How does a small helical protein grip a surface that is partly oily and partly charged? The site on this target, a tetratricopeptide repeat protein from Actinomycetes, mixes aromatic and aliphatic side chains with acids, bases and hydrogen-bonding groups. A binder has to cover the nonpolar patches while leaving buried polar atoms with partners. Every structure and binding effect described here comes from computation, with no experiment behind it.

Target: MAERRTDPARFHSARAETTGNTLMTTPSTDPDPTMEAIGRAVAEGHAGDTAAARRELLALWSAIGPTGDPLHRCSLAHYLADLYEDPAQALAWDIRALDAADALTDHRVQEHHATLQIAAFYPSLHLNLADDYRRLGSFTAATHHLTAARTHAPTLPNDAYGTMLRTALDQIAEAIAHQDTTKRPTSPGPTT

Starting binder: MRDDDDEEFERAAREALKLFARFFPGLYEFLKPLLDRNKGNPDFYRWLIRFPAPFILEYQIRNR

Backbone model:
Amino acid sequence: MAERRTDPARFHSARAETTGNTLMTTPSTDPDPTMEAIGRAVAEGHAGDTAAARRELLALWSAIGPTGDPLHRCSLAHYLADLYEDPAQALAWDIRALDAADALTDHRVQEHHATLQIAAFYPSLHLNLADDYRRLGSFTAATHHLTAARTHAPTLPNDAYGTMLRTALDQIAEAIAHQDTTKRPTSPGPTT
Amino acid sequence: MRDDDDEEFERAAREALKLFARFFPGLYEFLKPLLDRNKGNPDFYRWLIRFPAPFILEYQIRNR
């Protein structure tokens, strides 16, 4: 049973071992309407209505405001960056995504479990920044973020997600070494 | 490149979607038609492998 659930087990909700929580009921069965709204808007962008998705995500960003839940802010900014072809716009949103993630971890908070889970998301955040800076010709900044992503890469799971991110990091490293500013098929963000 | 690698990406994307369905069933119903329309599209599969990560993160943080 549960042999297939690679995902919750991979993120080590520390806890899995004690309650069967992973297999049965969870406290998170309560809806999160903000995350559901984010997911719908992103899916609309993939259905081909990128402008509508961008408007909806921007409205959500504005509504939750600068004191909103940092997890919601991180998610919104991360997805918004993907809706811009202009790397300067994508960069602005990827910076906001990293800032929100840092707010969850960087105040010496005692939430060690949450810090471990957030650390596994850092390779994705830094990969996007490295790619944005590369496309803007800012290779020193791109290298800085590539290094940060690689520092966190050992936290990536051993599955298709982790493999894909590790591959993307290597490809971005090669592009930086060649000072290649072109958008690449393996760049993060929308490819359609 | 649509050899075993493409089939592996499709399998991984479907597994990510199954996980998503367990925790966000309303969104799953919205995403299911997109998967059907993007069958055989490796770029969509790559996107779908990454897409759930913020939702998985929320689940992990809230279930401490």

Each round mutates the incumbent, the best design so far, and is judged against it.

In round 1, what happens when Ala53Arg and Phe55Leu enter the binder's third helix together?

Result: The pair scores far below the incumbent. Ala53 lies against target Phe121 and Tyr161, while Phe55 covers target Met35, Gly39 and Tyr79. The variant has no dependable docking arrangement, and either mutation could be responsible.

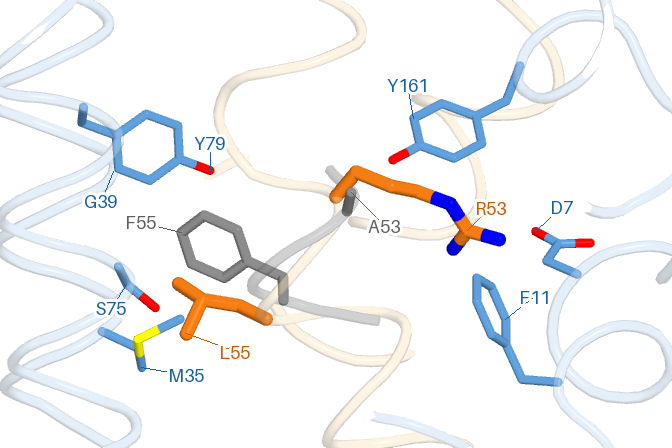
Ala53Arg and Phe55Leu are overlaid on the incumbent's pose near target Met35, Tyr79 and Tyr161, with old side chains gray, new ones orange and target residues blue. Here and below, any dashes link polar atoms that lie close in one sampled model; the discussion ignores those that don't recur across predictions.

What about Ala53Arg with Asp43Glu, in the same helix, in round 2?

Result: Binding is predicted to be greatly impaired. Asp43 has no lasting target partner, and glutamate keeps its charge. Suspicion falls on the arginine, although this variant cannot be placed reliably enough to show why.

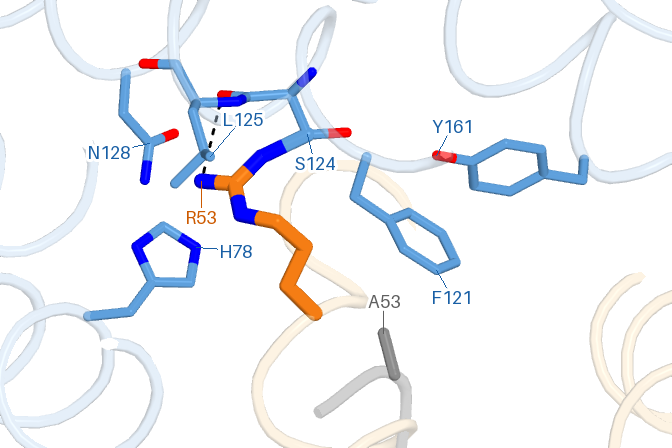
Ala53Arg is shown with target His78, Phe121 and Tyr161.

What does Ala53Arg do alone in round 3?

Result: It scores far below the incumbent, so the arginine is enough to cause a large loss. No trustworthy complex emerges. Alanine's methyl group fits beside the rings of target Phe121 and Tyr161, where a long, charged side chain probably finds neither room nor enough water.

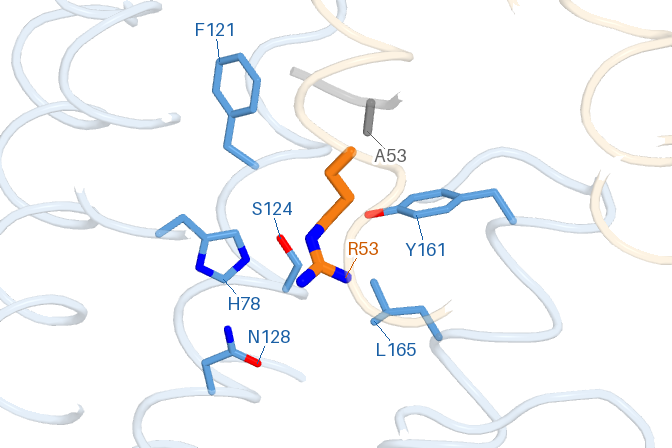
Ala53Arg appears near target Phe121, Ser124 and Tyr161.

Round 4 brings Glu58Val, also in the third helix. How does it fare?

Result: The mutation is predicted to impair binding severely. Glu58 touches target Met35, Leu71 and Asp32, whose negative charge matches its own. Removing that repulsion sounds attractive, yet the valine variant's position is uncertain. Perhaps this spot needs a polar group, or the helix dislikes valine's branched shape.

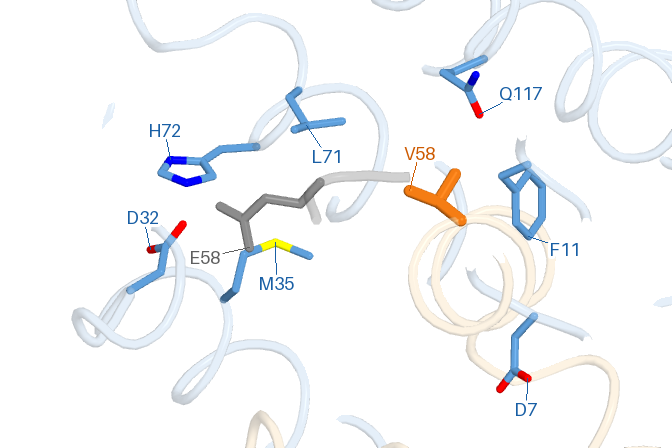
Glu58Val is overlaid on the incumbent's pose beside target Asp32, Met35 and Leu71.

How does round 5 go, with Arg22Glu in the first helix and Gln60Leu in the third?

Result: The variant scores far below the incumbent. Position 22 makes no steady contact with either charge. Leu60 still meets target Gln117, but loses Gln60's contact with target Phe11 and its backbone hydrogen bond to target His113. The binder shifts, its Phe9 reaching target Met164 while its Trp47 loses a hydrogen bond to target His46. The lost bonds may matter, but neither mutation is isolated.

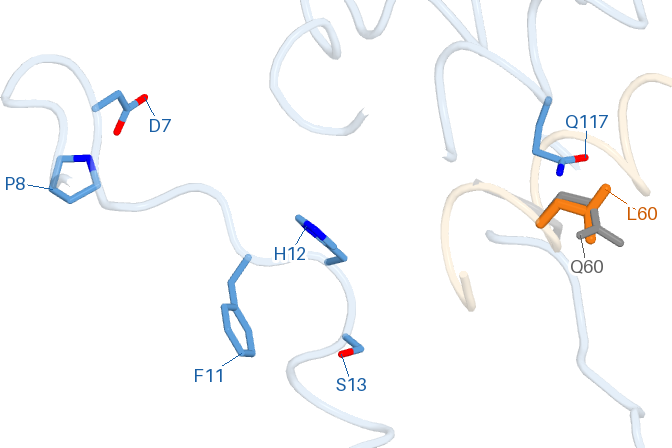
Gln60Leu is drawn with target Phe11 and Gln117.

What follows from Leu31Arg, in the second helix, with Phe55Ile in round 6?

Result: Together they are predicted to impair binding sharply. Leu31 only grazes target Ala43, whereas Phe55 spreads over target Met35, Gly39 and Tyr79. The new complex is uncertain, and either the added charge or the missing ring could explain the loss.

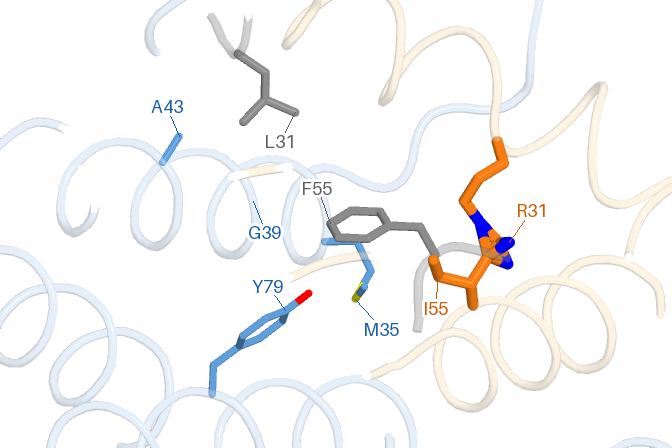
Leu31Arg and Phe55Ile are shown with target Met35, Gly39, Ala43 and Tyr79.

Round 7 puts Leu57Phe in the third helix. What does the larger side chain do?

Result: The design scores far below the incumbent. Leu57 nestles among target Leu71, Gln117, Ile118 and Phe121. Phenylalanine is also hydrophobic, but yields no convincing fit, which suggests that this pocket cannot take a broad, rigid ring.

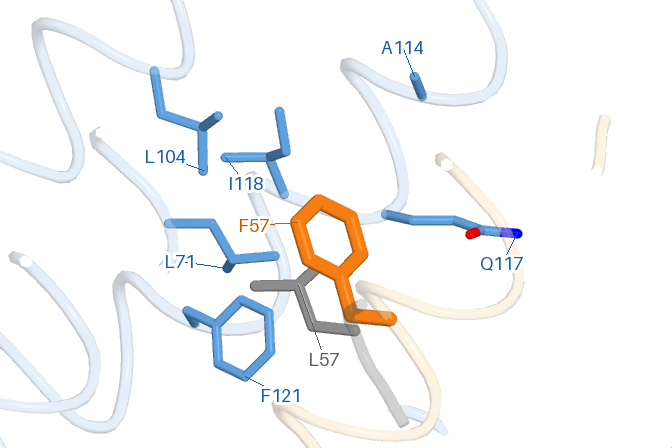
Leu57Phe appears among target Leu71, Gln117, Ile118 and Phe121.

And the opposite kind of exchange, Phe51Ile, in round 8?

Result: Predicted binding is heavily impaired. Phe51 rests on target Gly39, Val42 and Tyr79, and its backbone hydrogen-bonds to that tyrosine. With isoleucine, the docking becomes unreliable. Glycine leaves an open patch on a helix, which a flat ring probably covers better than a short, branched chain.

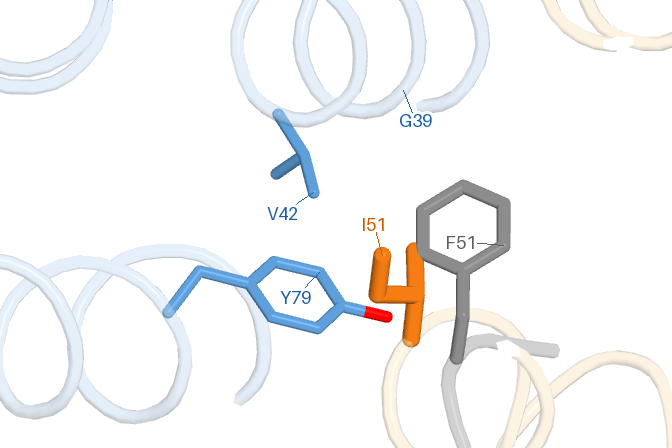
Phe51Ile is drawn beside target Gly39, Val42 and Tyr79.

What does Phe23Met, in the first helix, do in round 9?

Result: It scores far below the incumbent. Phe23 merely brushes target Pro8, yet the methionine variant has no well-defined placement. So faint a contact does not explain the loss.

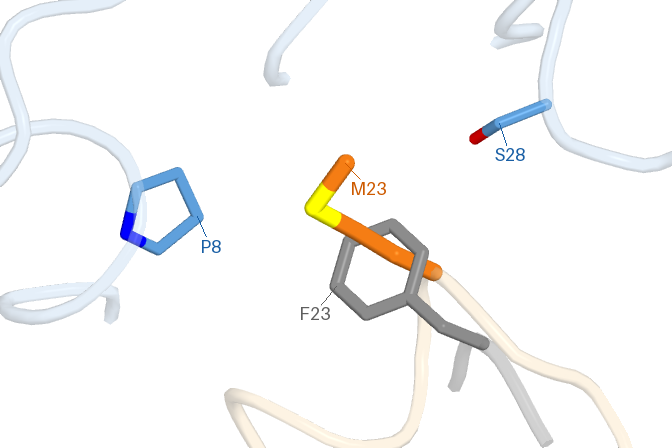
Phe23Met is overlaid on the incumbent's pose near target Pro8 and Ser28.

In round 10, how does Glu58Tyr fare with Arg64Gln at the binder's tail?

Result: A large impairment of binding is predicted. Glu58's contacts with target Asp32, Met35 and Leu71, and Arg64's with target His113, give way to an uncertain complex. Another uncharged residue at position 58 accompanies a loss, though the tail mutation may contribute.

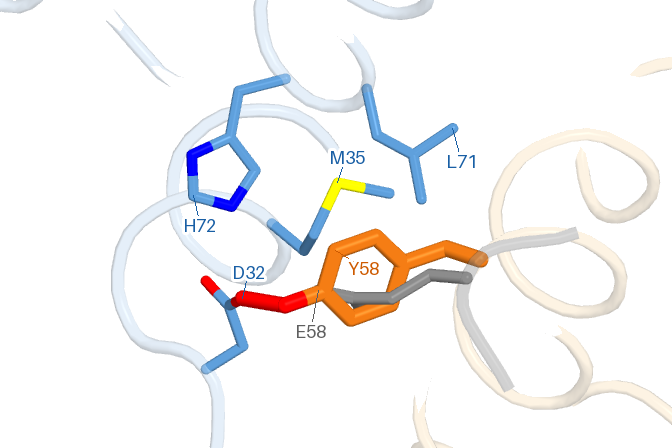
Glu58Tyr is shown with target Asp32, Met35 and Leu71.

What about Glu58Asp in round 11?

Result: It scores about level with the incumbent, which stays. Aspartate keeps the same target neighbors, including the like-charged Asp32. As the pose shifts, binder Phe24 meets target Pro31. Binder Arg62 trades its salt bridges to target Asp32 and Asp69 for a plain contact with Asp32 and a hydrogen bond to the backbone of target Asp30. Acidity seems to matter more than length at position 58.

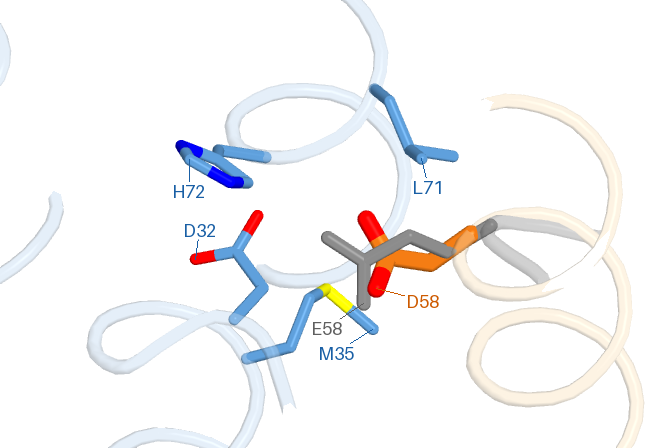
Glu58Asp sits beside target Asp32, Met35 and Leu71.

Round 12 introduces Gly26Thr in the second helix. What comes of adding a side chain?

Result: This is predicted to impair binding greatly. Gly26 lightly touches target Arg40, and the threonine variant cannot be positioned with confidence. Threonine may crowd the target or distort the binder's own helix.

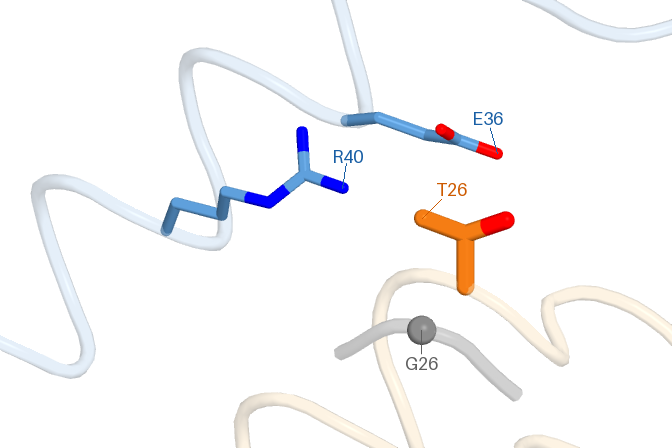
Gly26Thr is drawn near target Glu36 and Arg40.

What does an added hydroxyl, Phe23Tyr, do in round 13?

Result: The variant scores above the incumbent and replaces it. The pose shifts, and the faint contact with target Pro8 gives way to no steady contact at all, leaving the gain unexplained. Set beside the methionine result, it suggests that a ring here helps shape or orient the binder.

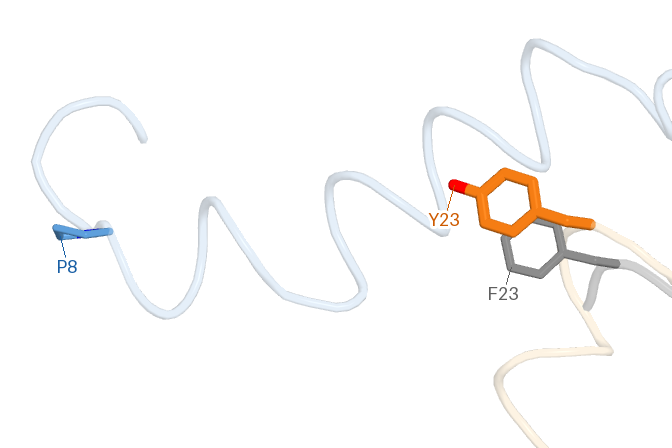
Phe23Tyr is shown with target Pro8.

With Tyr23 carried forward, how do Phe30Tyr in the second helix and Trp47Thr in the third fare in round 14?

Result: They score far below the new incumbent. Phe30 lies along target Arg40, Ala43 and Glu44, and Trp47 covers target Val42, Ala43 and His46. No reliable complex forms in the model. Losing the large indole ring is a plausible cause, but the pairing leaves that open.

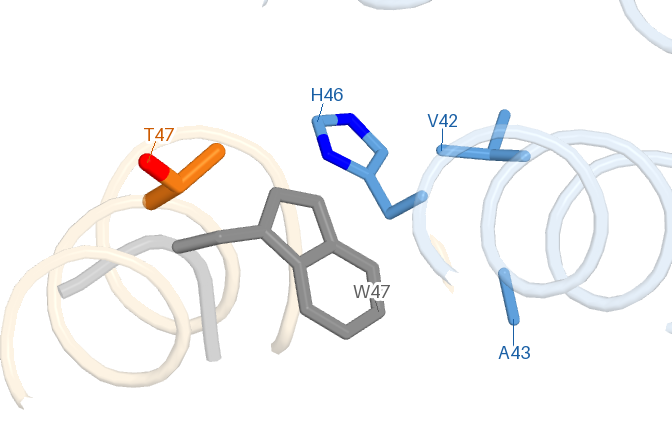
Trp47Thr is overlaid on the incumbent's pose beside target Val42, Ala43 and His46.

How does Ala53Arg behave on the Tyr23 background in round 15?

Result: It is again predicted to impair binding severely. The binder moves, and position 53 leaves target Phe121 and Tyr161 to skim target Gly137 and Ser138. Binder Arg50 loses its hydrogen bonds to target Ser124 and Asn128. One poorly fitting side chain can apparently undo its neighbors' interactions too.

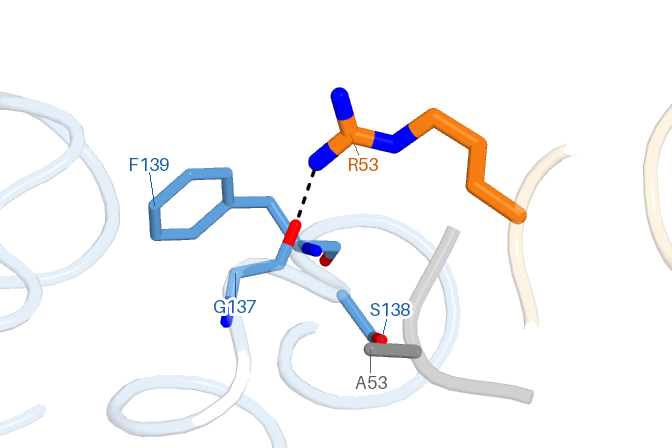
Ala53Arg is shown near target Gly137, Ser138 and Phe139, with the old binder laid onto the new pose.

Round 16 combines Phe24Tyr, in the loop after the first helix, with Arg46Met in the third. What happens?

Result: The pair is predicted to improve binding, and the variant becomes the incumbent. Where Phe24 just reached target Asp32, Tyr24 contacts target Pro31, Asp32, Met35 and Glu36 and hydrogen-bonds to the Asp32 backbone. Met46 keeps Arg46's contact with target Met164 and adds target Pro188, both natural partners for a nonpolar chain.

Elsewhere, binder Tyr23 meets target Thr29, binder Asp43 hydrogen-bonds to target Thr186, and binder Glu58 no longer rests against target Asp32, though it stays close. Either mutation, or both, may supply the gain.

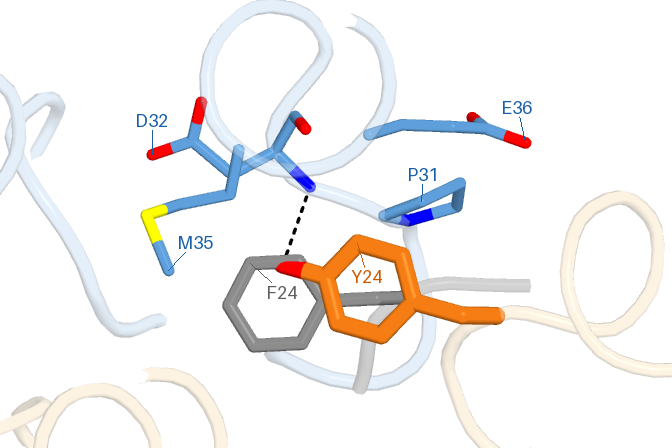
Phe24Tyr appears with target Pro31, Asp32, Met35 and Glu36.

With Tyr23, Tyr24 and Met46 in place, what do Arg50Trp and Phe55Leu do in round 17?

Result: The design scores far below the incumbent. Arg50 hydrogen-bonds to target Ser124 and Asn128 while lying against target Tyr161, Met164 and Leu165. Tryptophan is unlikely to reproduce that network, and leucine removes the ring beside target Tyr79. The docking is too uncertain to separate these effects.

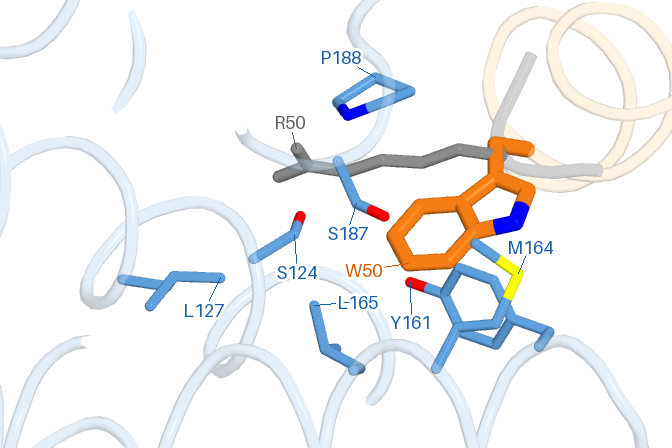
Arg50Trp is drawn with target Ser124, Tyr161, Met164 and Leu165.

What does Ala53Arg do to this incumbent in round 18?

Result: Predicted binding is strongly impaired once more. Alanine's fit against target Phe121 and Tyr161 is lost, with no credible arrangement in its place. Gains elsewhere do not appear to make room for arginine.

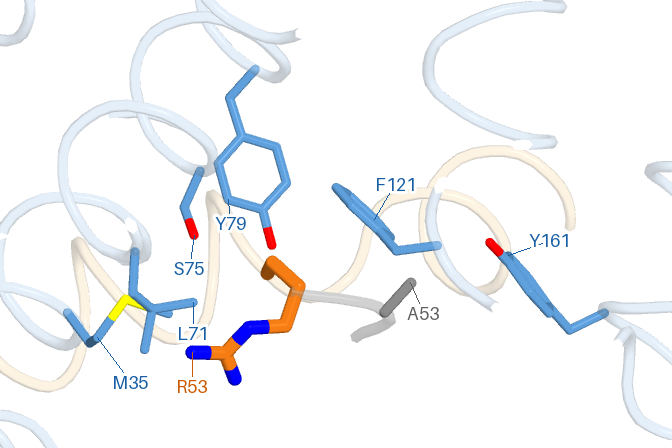
Ala53Arg is overlaid on the incumbent's pose near target Tyr79, Phe121 and Tyr161.

The best design overall comes from round 16 and carries Phe23Tyr, Phe24Tyr and Arg46Met. It scores far above the starting binder, with a confidently predicted interface.

Final binder: MRDDDDEEFERAAREALKLFARYYPGLYEFLKPLLDRNKGNPDFYMWLIRFPAPFILEYQIRNR

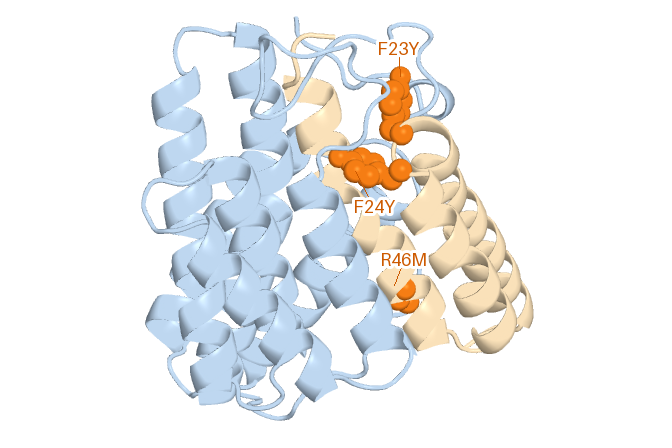
The final complex shows the target in pale blue and the binder in pale orange, with side chains that differ from the start as orange spheres.

So what does this target want? The predictions favor an interface built around the binder's third helix: a small Ala53 against target Phe121 and Tyr161, an aliphatic Leu57 by target Ile118, and an aromatic Phe51 over target Gly39 and Tyr79. Binder Trp47, Phe55, Arg50 and Gln60 add broad contacts or hydrogen bonds and look worth keeping, though none is tested alone.

Around that core, the predictions favor an acid at binder position 58, glycine at 26 and tyrosine at 23. They also favor Tyr24 and Met46 as a pair, the first bonding to the target's backbone and the second meeting a nonpolar patch. They argue against arginine at 53, a ring at 57, valine at 58, threonine at 26, and giving up the rings at 23 or 51.